# Mutating a nanobody against LSm3

The target was the U6 snRNA-associated Sm-like protein LSm3, from Dikarya.

Target sequence: MADAVEDAGSVSEPMDLVRLLLDEVVCVKLRGDRELKGRLHAYDSHCNLVLGEVEETIYVVDDEDTEEDDLKTISRKSEMLFVRGDSVVLISPFTRS

Starting nanobody (both chains numbered sequentially): EVQLVESGGGLVQPGGSLRLSCAASGFTFSDYWMSWVRQAPGKGLEWVATINQDGSGKYYVDSVKGRFTISRDNAKKSLYLQMNSLRAEDTAVYYCARIDFDNEVETLDEQLKHRGQGTLVTVSS

Predicted complex (target, then binder):
């Protein structure tokens, strides 16, 4: 965090950063703990999004376990989702290492 | 009473061109994103292209980039799809769709509540 910003005066609009993610696989965090992974096909200035090849991971706490290891997940897939900008908390590149 | 009427489909040989049109009525056309969506025989719906309200943003599925151009004329309440270098895999019924961001997340099927009856494009030698 100590050296993050070197060109603080060059960003003219917040959505300029989203344009760099166009056609890339992104992770989109929504209100209410929803996370989507998908390819960013389109956006507008209100952060409305069109995502393709979308996978939503839903984390489920198993009542059988005491919250230990097995955090179970449910995957929900959609070929395309239209996301209302009011619901978007964060958009970031998806990175697999 | 949203109405969308597609036209311009037909039979064309591979490598040919067609221009699809969509006439809109019953809503303020310039307030909405618009899309072209297609359905090949025996297959599900495939998104083709989307255009924002003023046409400054145009977005395409990879398989049509460089060949198809979406455009709109807000004064005429019309949406267009210029299709060049057509291939057999472009054969489908093409729908014009109004895009709503009414719910936090909607699928493509849910967005098609505001679509026309479609226009058939057949690419065959």
């Amino acid at each position: 965090m100590a050296d993050a910003v070197e060109d603080a005066g060059s960003v003219s609009e917040p959505m300029d950063l989203v344009r760099l993610l166009l056609d890339e696989v992104v992770c989109v965090k929504l209100r209410g703990d929803r996370e989507l992974k998908g390819r960013l096909h389109a956006y507008d200035s209100h952060c409305n999004l069109v995502l393709g090849e979308v996978e939503e991971t839903i984390y489920v706490v198993d009542d059988e376990d005491t919250e230990e290891d097995d955090l179970k997940t449910i995957s929900r897939k959609s070929e395309m989702l239209f996301v209302r900008g009011d619901s978007v908390v964060l958009i970031s590149p998806f990175t697999r290492s | 009473e949203v109405q969308l009427v597609e036209s311009g489909g037909g039979l064309v040989q591979p490598g040919g061109s067609l221009r699809l049109s969509c006439a809109a009525s019953g809503f303020t056309f310039s307030d909405y994103w618009m899309s072209w969506v297609r359905q090949a025989p025996g297959k599900g719906l495939e998104w083709v292209a989307t255009i924002n309200q003023d046409g400054s943003g145009k977005y395409y599925v990879d398989s049509v980039k460089g060949r198809f151009t979406i455009s709109r004329d807000n004064a005429k309440k019309s949406l267009y799809l210029q299709m060049n270098s057509l291939r057999a895999e472009d054969t489908a019924v093409y729908y014009c769709a109004r895009i709503d961001f009414d719910n936090e997340v909607e699928t493509l099927d849910e967005q098609l509540k505001h679509r026309g009856q479609g226009t058939l494009v057949t690419v065959s030698s």

All contacts and outcomes here were computed from predicted structures of the interface, not measured.

## Variant 1: N103D

Asn103, in the nanobody's CDR3 loop, only grazed the target's Arg84. Changing it to aspartate left computed binding about the same, and the starting design remained the incumbent, the best design so far. Asp103 also just brushed Arg84, probably too loosely to profit from the opposite charge.

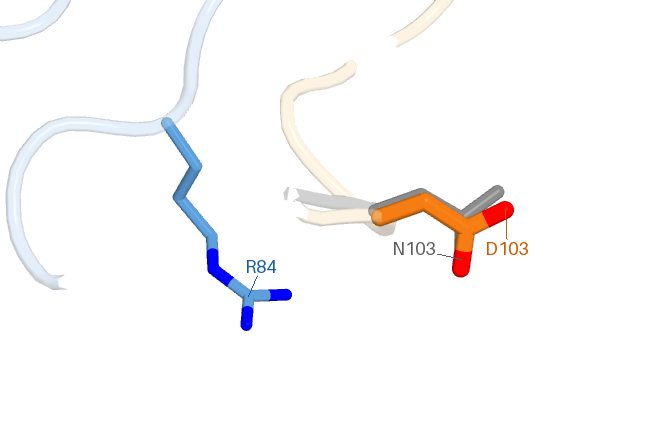
N103D beside target Arg84, with the old side chain in gray, the new one in orange and the target in blue. These views use one predicted model apiece and draw its polar contacts as dashes; the text counts only contacts that most of the models share.

## Variant 2: E106L

Glu106 in CDR3 was hydrogen-bonded to the target's Phe82, backbone to backbone. With leucine there, predicted affinity was higher, and this variant became the incumbent. Leu106 made the same bond, so the contacts did not explain the gain. Possibly a nonpolar side chain was easier than a charged one to hold beside this hydrophobic target strand.

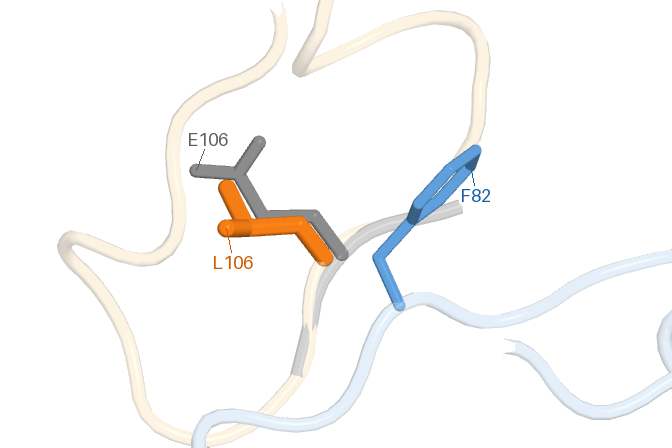
E106L beside target Phe82.

## Variant 3: W33V + F101Y + Q111M

Trp33 in CDR1 lay against target Ala42, Tyr43, Asp44, Asn48 and Val50, with a hydrogen bond to Asp44. In CDR3, Phe101 nestled against target Asn48, Phe82, Val83 and Arg84, and Gln111 also touched Phe82.

Computed binding went down sharply, and the mutations were discarded. The nanobody could not be placed reliably on the target, leaving no new contacts to interpret. Valine may have left a gap, or tyrosine's hydroxyl may have fitted poorly, but the effects could not be separated.

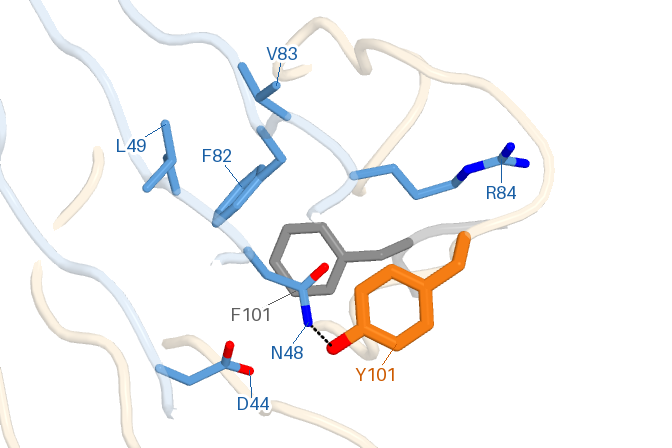
F101Y among target Asn48, Phe82, Val83 and Arg84.

## Variant 4: I99T + D102S + N103D

In CDR3, Ile99 rested on the target's Phe82, Asp102 made a backbone hydrogen bond to target Arg84, and Asn103 skimmed that arginine. The combination was predicted to be tolerated, without a gain, so the incumbent stayed.

Each new residue kept its predecessor's contact, which probably explained the level result. The nanobody's Trp33 lost touch with target Asn48 and Val50 at no evident net cost.

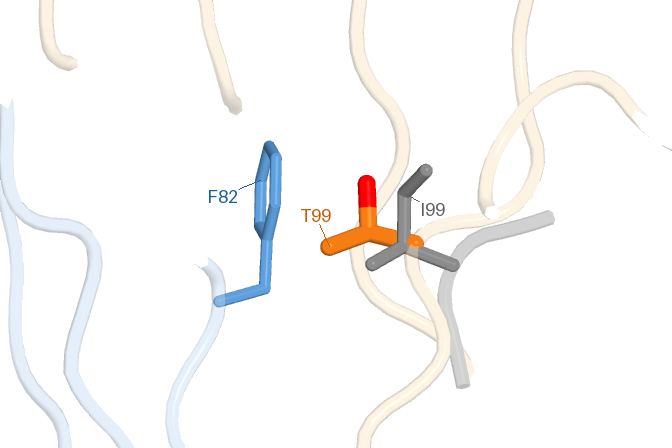
I99T beside target Phe82.

## Variant 5: T50F + Y59F + F101I

In CDR2, Thr50 had no consistent partner and Tyr59 leaned on the target's His41. Phe101 in CDR3 sat against target Asn48 and Phe82 through Arg84. Predicted affinity was far lower, and the incumbent was kept.

No dependable binding geometry emerged. Added bulk at 50, the missing hydroxyl at 59 and the missing ring at 101 were all plausible causes.

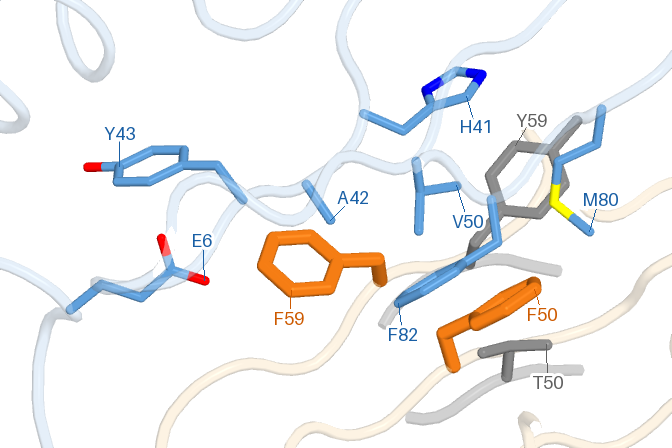
Y59F and T50F near target His41, Ala42, Tyr43, Val50, Met80 and Phe82.

## Variant 6: L112M

Leu112 in CDR3 made no lasting contact with the target. Methionine left predicted affinity essentially unchanged and was not adopted. Met112 found no stable partner either, a likely reason why this conservative swap mattered little, although the nanobody's Trp33 slipped off target Asn48.

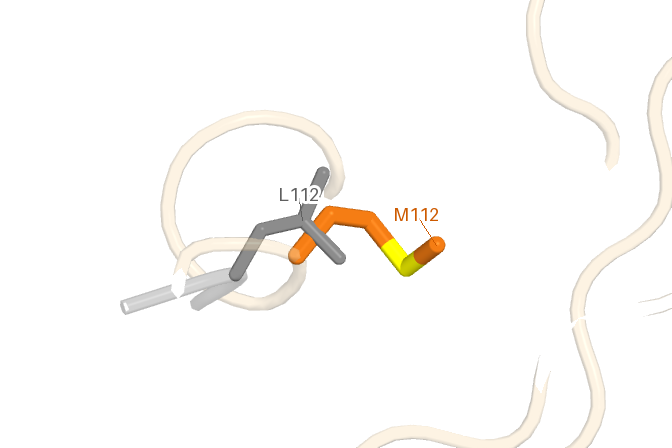
L112M, with no target residue near enough to draw.

## Variant 7: F101N + D102E + E104K

These CDR3 positions all engaged the target's Arg84: Phe101 by packing, Asp102 and Glu104 by backbone hydrogen bonds. Glu104 also touched target Ser87. The set was predicted to be severely damaging and was dropped.

Asn101 made a backbone hydrogen bond to Arg84 but lost the ring's packing, and Glu102 disengaged. Lys104 kept the old contacts while bringing a positive charge close to Arg84. Lost packing and charge repulsion probably outweighed contacts gained elsewhere, such as nanobody Trp47 on target Val50.

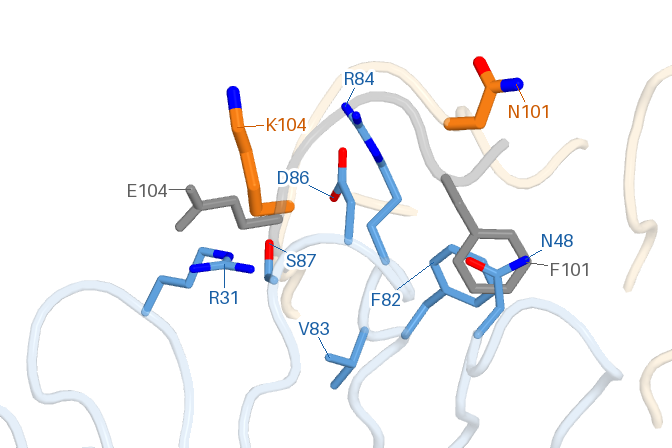
E104K and F101N near target Asn48, Phe82, Arg84 and Ser87.

## Variant 8: Y59S + F101V + Q111F

The nanobody's Tyr59 touched target His41, while its Phe101 and Gln111 both met target Phe82. Computed binding fell steeply, so the incumbent stood. The modelled complex was too uncertain to assign contacts. Shrinking the aromatic residues at 59 and 101 may have removed needed surface, and a new ring at 111 may have caused crowding.

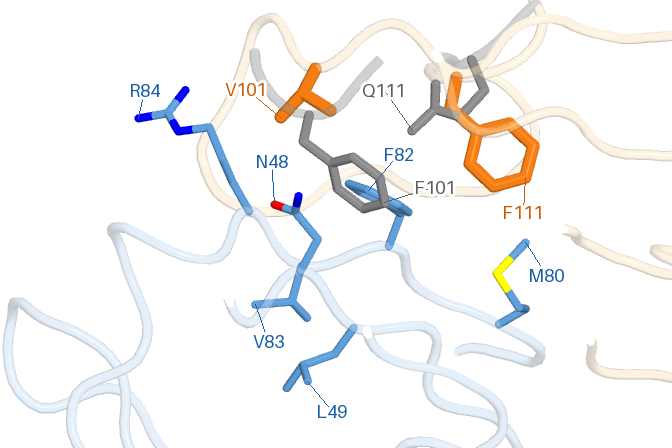
F101V and Q111F near target Asn48, Met80, Phe82 and Arg84.

## Variant 9: T107A

In the incumbent, Thr107 of CDR3 rested against the target's Leu81. Trimming it to alanine made predicted affinity much lower, and threonine was retained.

Ala107 only skimmed target Met80 and Leu81. Because the mutation came alone, the loss could be assigned to it. Threonine's branched side chain probably supplied useful packing and may also have favored an extended backbone alongside the target strand.

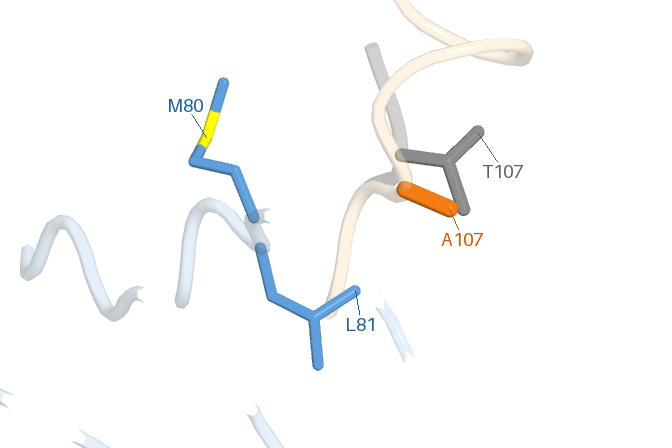
T107A beside target Met80 and Leu81.

## Variant 10: D102S + N103D + V105P

In CDR3, Asp102 had a backbone hydrogen bond to target Arg84, Asn103 grazed the same residue, and Val105 lay on target Leu81. Computed binding went up, and these mutations joined E106L in a new incumbent.

Pro105 reached target Val83 as well as Leu81, and Asp103 formed a salt bridge with Arg84 and a backbone hydrogen bond to target Ser87. In exchange, Ser102 hardly met Arg84, nanobody Glu104 let go of Arg84 and Ser87, and nanobody Trp33 left target Asn48.

N103D had made no salt bridge in variants 1 or 4. Proline restricts the backbone and may have reshaped the loop so that the aspartate could reach, although V105P was never tried alone.

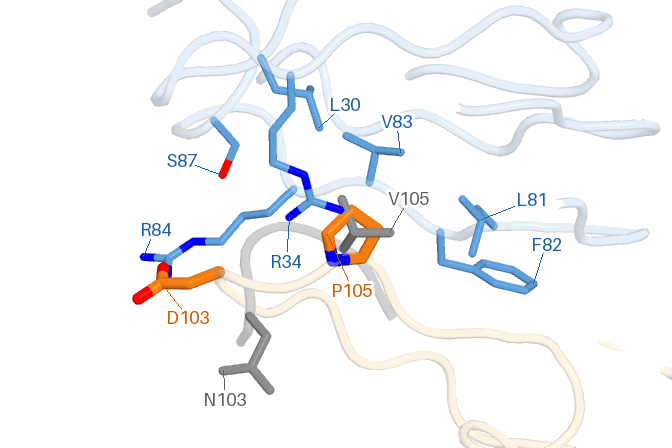
V105P and N103D near target Leu81, Val83, Arg84 and Ser87.

## Variant 11: D103E + P105V + Q111L

The nanobody's Asp103 paired with target Arg84, Pro105 covered target Leu81 and Val83, and Gln111 touched target Phe82. Replacing them was predicted to be highly damaging, and the incumbent held.

Val105 and Leu111 kept those packing partners, but Glu103 lost both the salt bridge and the bond to target Ser87. Nanobody Ser102 and Glu104 returned to backbone bonding with Arg84, and Glu104 gave up a salt bridge with target Arg34. The loop seemed to revert to its earlier arrangement, consistent with a shaping role for proline, though glutamate's extra length could also have mattered.

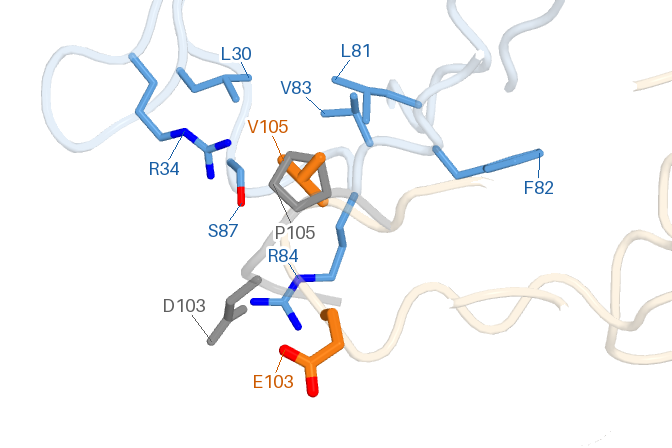
P105V and D103E near target Arg34, Leu81, Val83, Arg84 and Ser87.

## Variant 12: W33V + Y59L + I99L

By now the nanobody's Tyr59 touched target Leu22, His41 and Ala42 and hydrogen-bonded to the backbone of target Tyr43. Trp33 covered target Ala42 through Asp44 and Val50, while Ile99 met target Phe82.

Predicted affinity dropped far below the incumbent's, and nothing was carried forward. With no trustworthy placement of the nanobody, the cause was uncertain. Removing both aromatic side chains from the patch around Ala42 may have left it poorly covered.

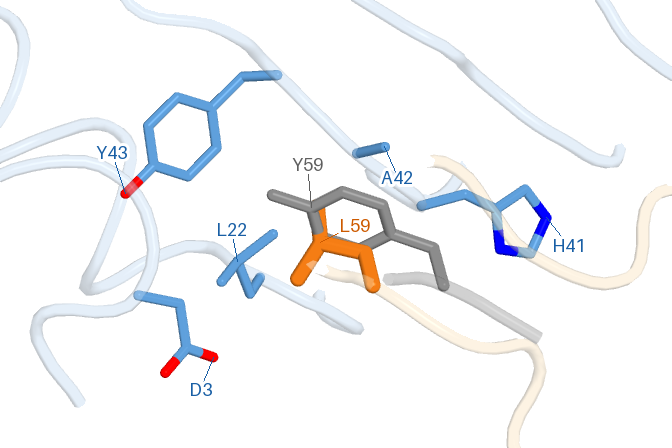
Y59L near target Leu22, His41, Ala42 and Tyr43.

## Variant 13: Y59L + F101E + P105S

The nanobody's Tyr59 occupied the patch around target His41, Phe101 met target Asn48 and Phe82 through Arg84, and Pro105 lay on target Leu81 and Val83. Computed binding went down by a wide margin, and the variant was set aside.

The nanobody shifted on the target. Leu59 touched target His41, Ala42 and Val50 without tyrosine's hydrogen bond, and Ser105 made only glancing contacts. Glu101 gained a salt bridge with Arg84, but the bridges from nanobody Asp103 to Arg84 and nanobody Lys65 to target Asp23 disappeared. The new charge pair apparently just replaced an existing one while hydrophobic packing was lost.

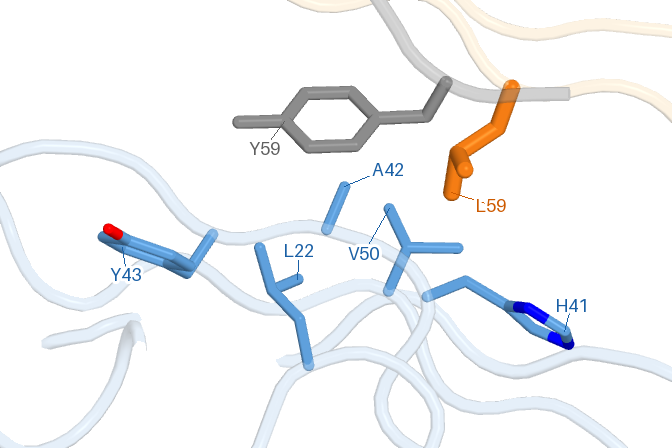
Y59L near target His41, Ala42, Tyr43 and Val50.

## Variant 14: Y59H + L106I + L108I

The nanobody's Tyr59 bonded to the backbone of target Tyr43, Leu106 paired backbones with target Phe82, and Leu108 in CDR3 rested on target Met80 and Phe82. Predicted affinity was much lower, leaving the incumbent in place.

His59 kept tyrosine's packing partners but bonded to the backbone of target His41 instead. Ile106 kept its bond, Ile108 lost Phe82, and nanobody Thr107 gained contact with target Leu81. The redirected bond or the thinner cover on Phe82 may have been responsible: similar side chains need not fit the same space.

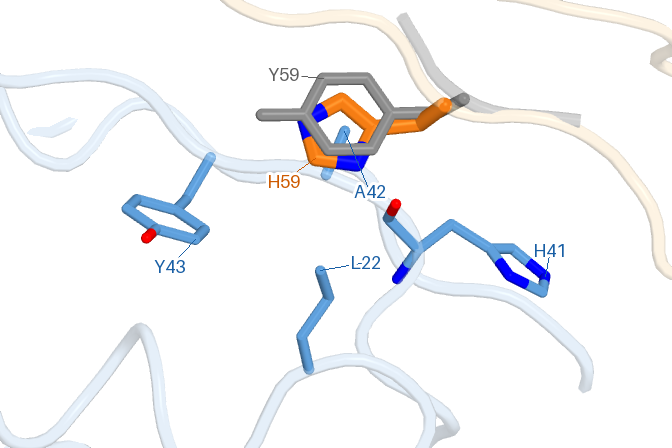
Y59H near target Leu22, His41, Ala42 and Tyr43.

## Variant 15: D103W

Asp103 in CDR3 held a salt bridge to target Arg84 and a backbone hydrogen bond to target Ser87. Tryptophan was predicted to be damaging, so aspartate stayed. Trp103 preserved the backbone bond but could not form the salt bridge, suggesting that the charge pair itself contributed.

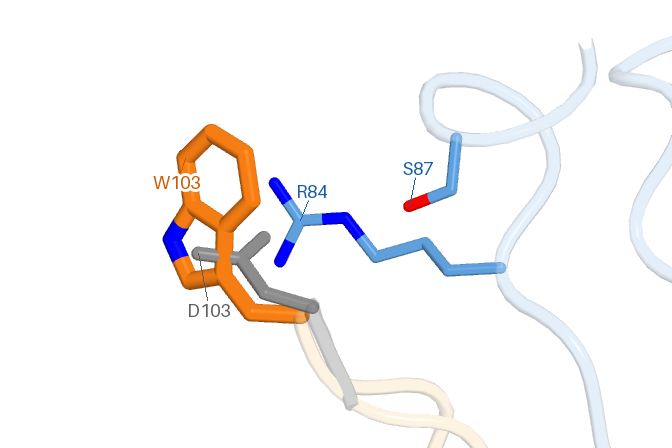
D103W beside target Arg84 and Ser87.

## Variant 16: W33M + Q111A + L112M

The nanobody's Trp33 spanned target Ala42, Tyr43, Asp44 and Val50 and hydrogen-bonded to Asp44. Gln111 touched target Phe82, and Leu112 had no regular partner. Together the mutations were predicted to be advantageous, and the variant became the incumbent.

Met33 touched only Tyr43 and Asp44, but Gln53 in CDR2 now packed against Asp44 and hydrogen-bonded to it, and nanobody Tyr59 settled onto Tyr43. Ala111 and Met112 both met Phe82, while nanobody Leu108 left target Met80.

Smaller residues at 33 and 111 may have let their neighbors approach. L112M had been neutral alone in variant 6, so its new contact seemed to depend on context. No single mutation could be credited with the gain.

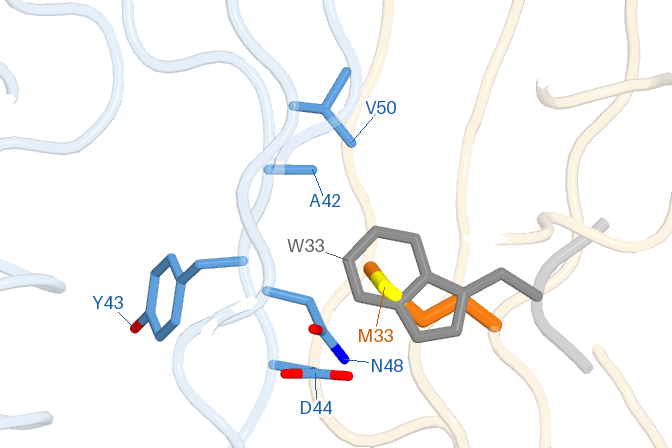
W33M near target Ala42, Tyr43, Asp44, Asn48 and Val50.

## Variant 17: M33W + L106Q + M112F

The nanobody's Met33 lay on target Tyr43 and Asp44, while Leu106 bonded to the backbone of target Phe82 and Met112 packed against that residue. Computed binding went down heavily, and the incumbent was retained.

Trp33 recovered its broad footprint and its bond to Asp44, but nanobody Gln53 lost Asp44 and Tyr59 stopped packing against target Tyr43. Gln106 and Phe112 kept their predecessors' contacts. Tryptophan may have displaced its neighbors, and a polar residue at 106 may have undone the benefit of E106L, though neither effect was isolated.

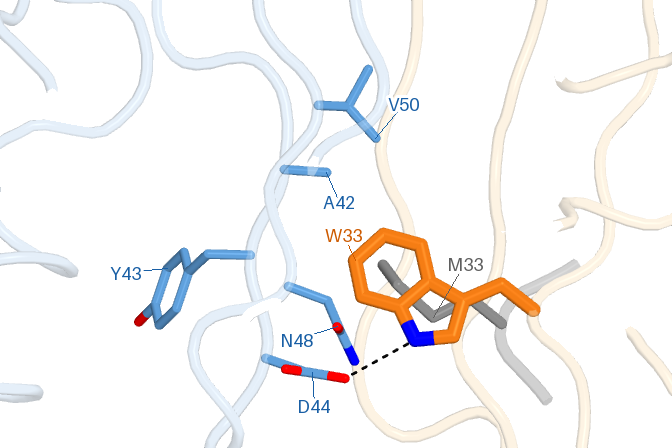
M33W near target Ala42, Tyr43, Asp44, Asn48 and Val50.

## The final design: W33M + D102S + N103D + V105P + E106L + Q111A + L112M

Variant 16 was the best overall, combining its own mutations with those of variants 2 and 10. Its predicted affinity was far higher than the starting nanobody's, and its interface was modelled with confidence.

Final sequence: EVQLVESGGGLVQPGGSLRLSCAASGFTFSDYMMSWVRQAPGKGLEWVATINQDGSGKYYVDSVKGRFTISRDNAKKSLYLQMNSLRAEDTAVYYCARIDFSDEPLTLDEAMKHRGQGTLVTVSS

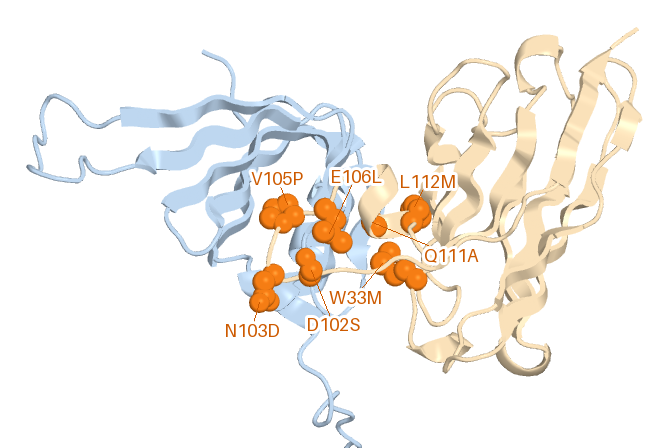
The final complex, with the target in pale blue, the nanobody in pale orange and the side chains that differ from the start as orange spheres.

## What LSm3 wanted from a binder

The predictions favored a largely hydrophobic CDR3 along the target strand around Phe82. The nanobody's Leu106 paired backbones with that residue, while Ile99, Phe101, Leu108, Ala111 and Met112 gathered around it. Single mutations supported leucine over glutamate at 106 and threonine over alanine at 107.

Nearby, they favored well-placed acids: nanobody Asp103 against target Arg84 and Glu104 against target Arg34. Pro105 probably helped position both while resting on target Leu30, Arg34 and Leu81.

On the target's His41 to Asp44 patch, the preferred arrangement had flexible Met33, hydrogen-bonding Gln53, and Tyr59 providing a ring and a hydroxyl. The nanobody's Trp47 and Thr50 added packing, and its Lys65 paired with target Asp23.

The predictions argued against removing the acid at 103 or trimming Thr107. Every variant that replaced Phe101 or Tyr59 also had much lower predicted affinity, as did the one placing lysine beside target Arg84. Those changes always came with other mutations, so they were grounds for caution, with their individual costs unknown.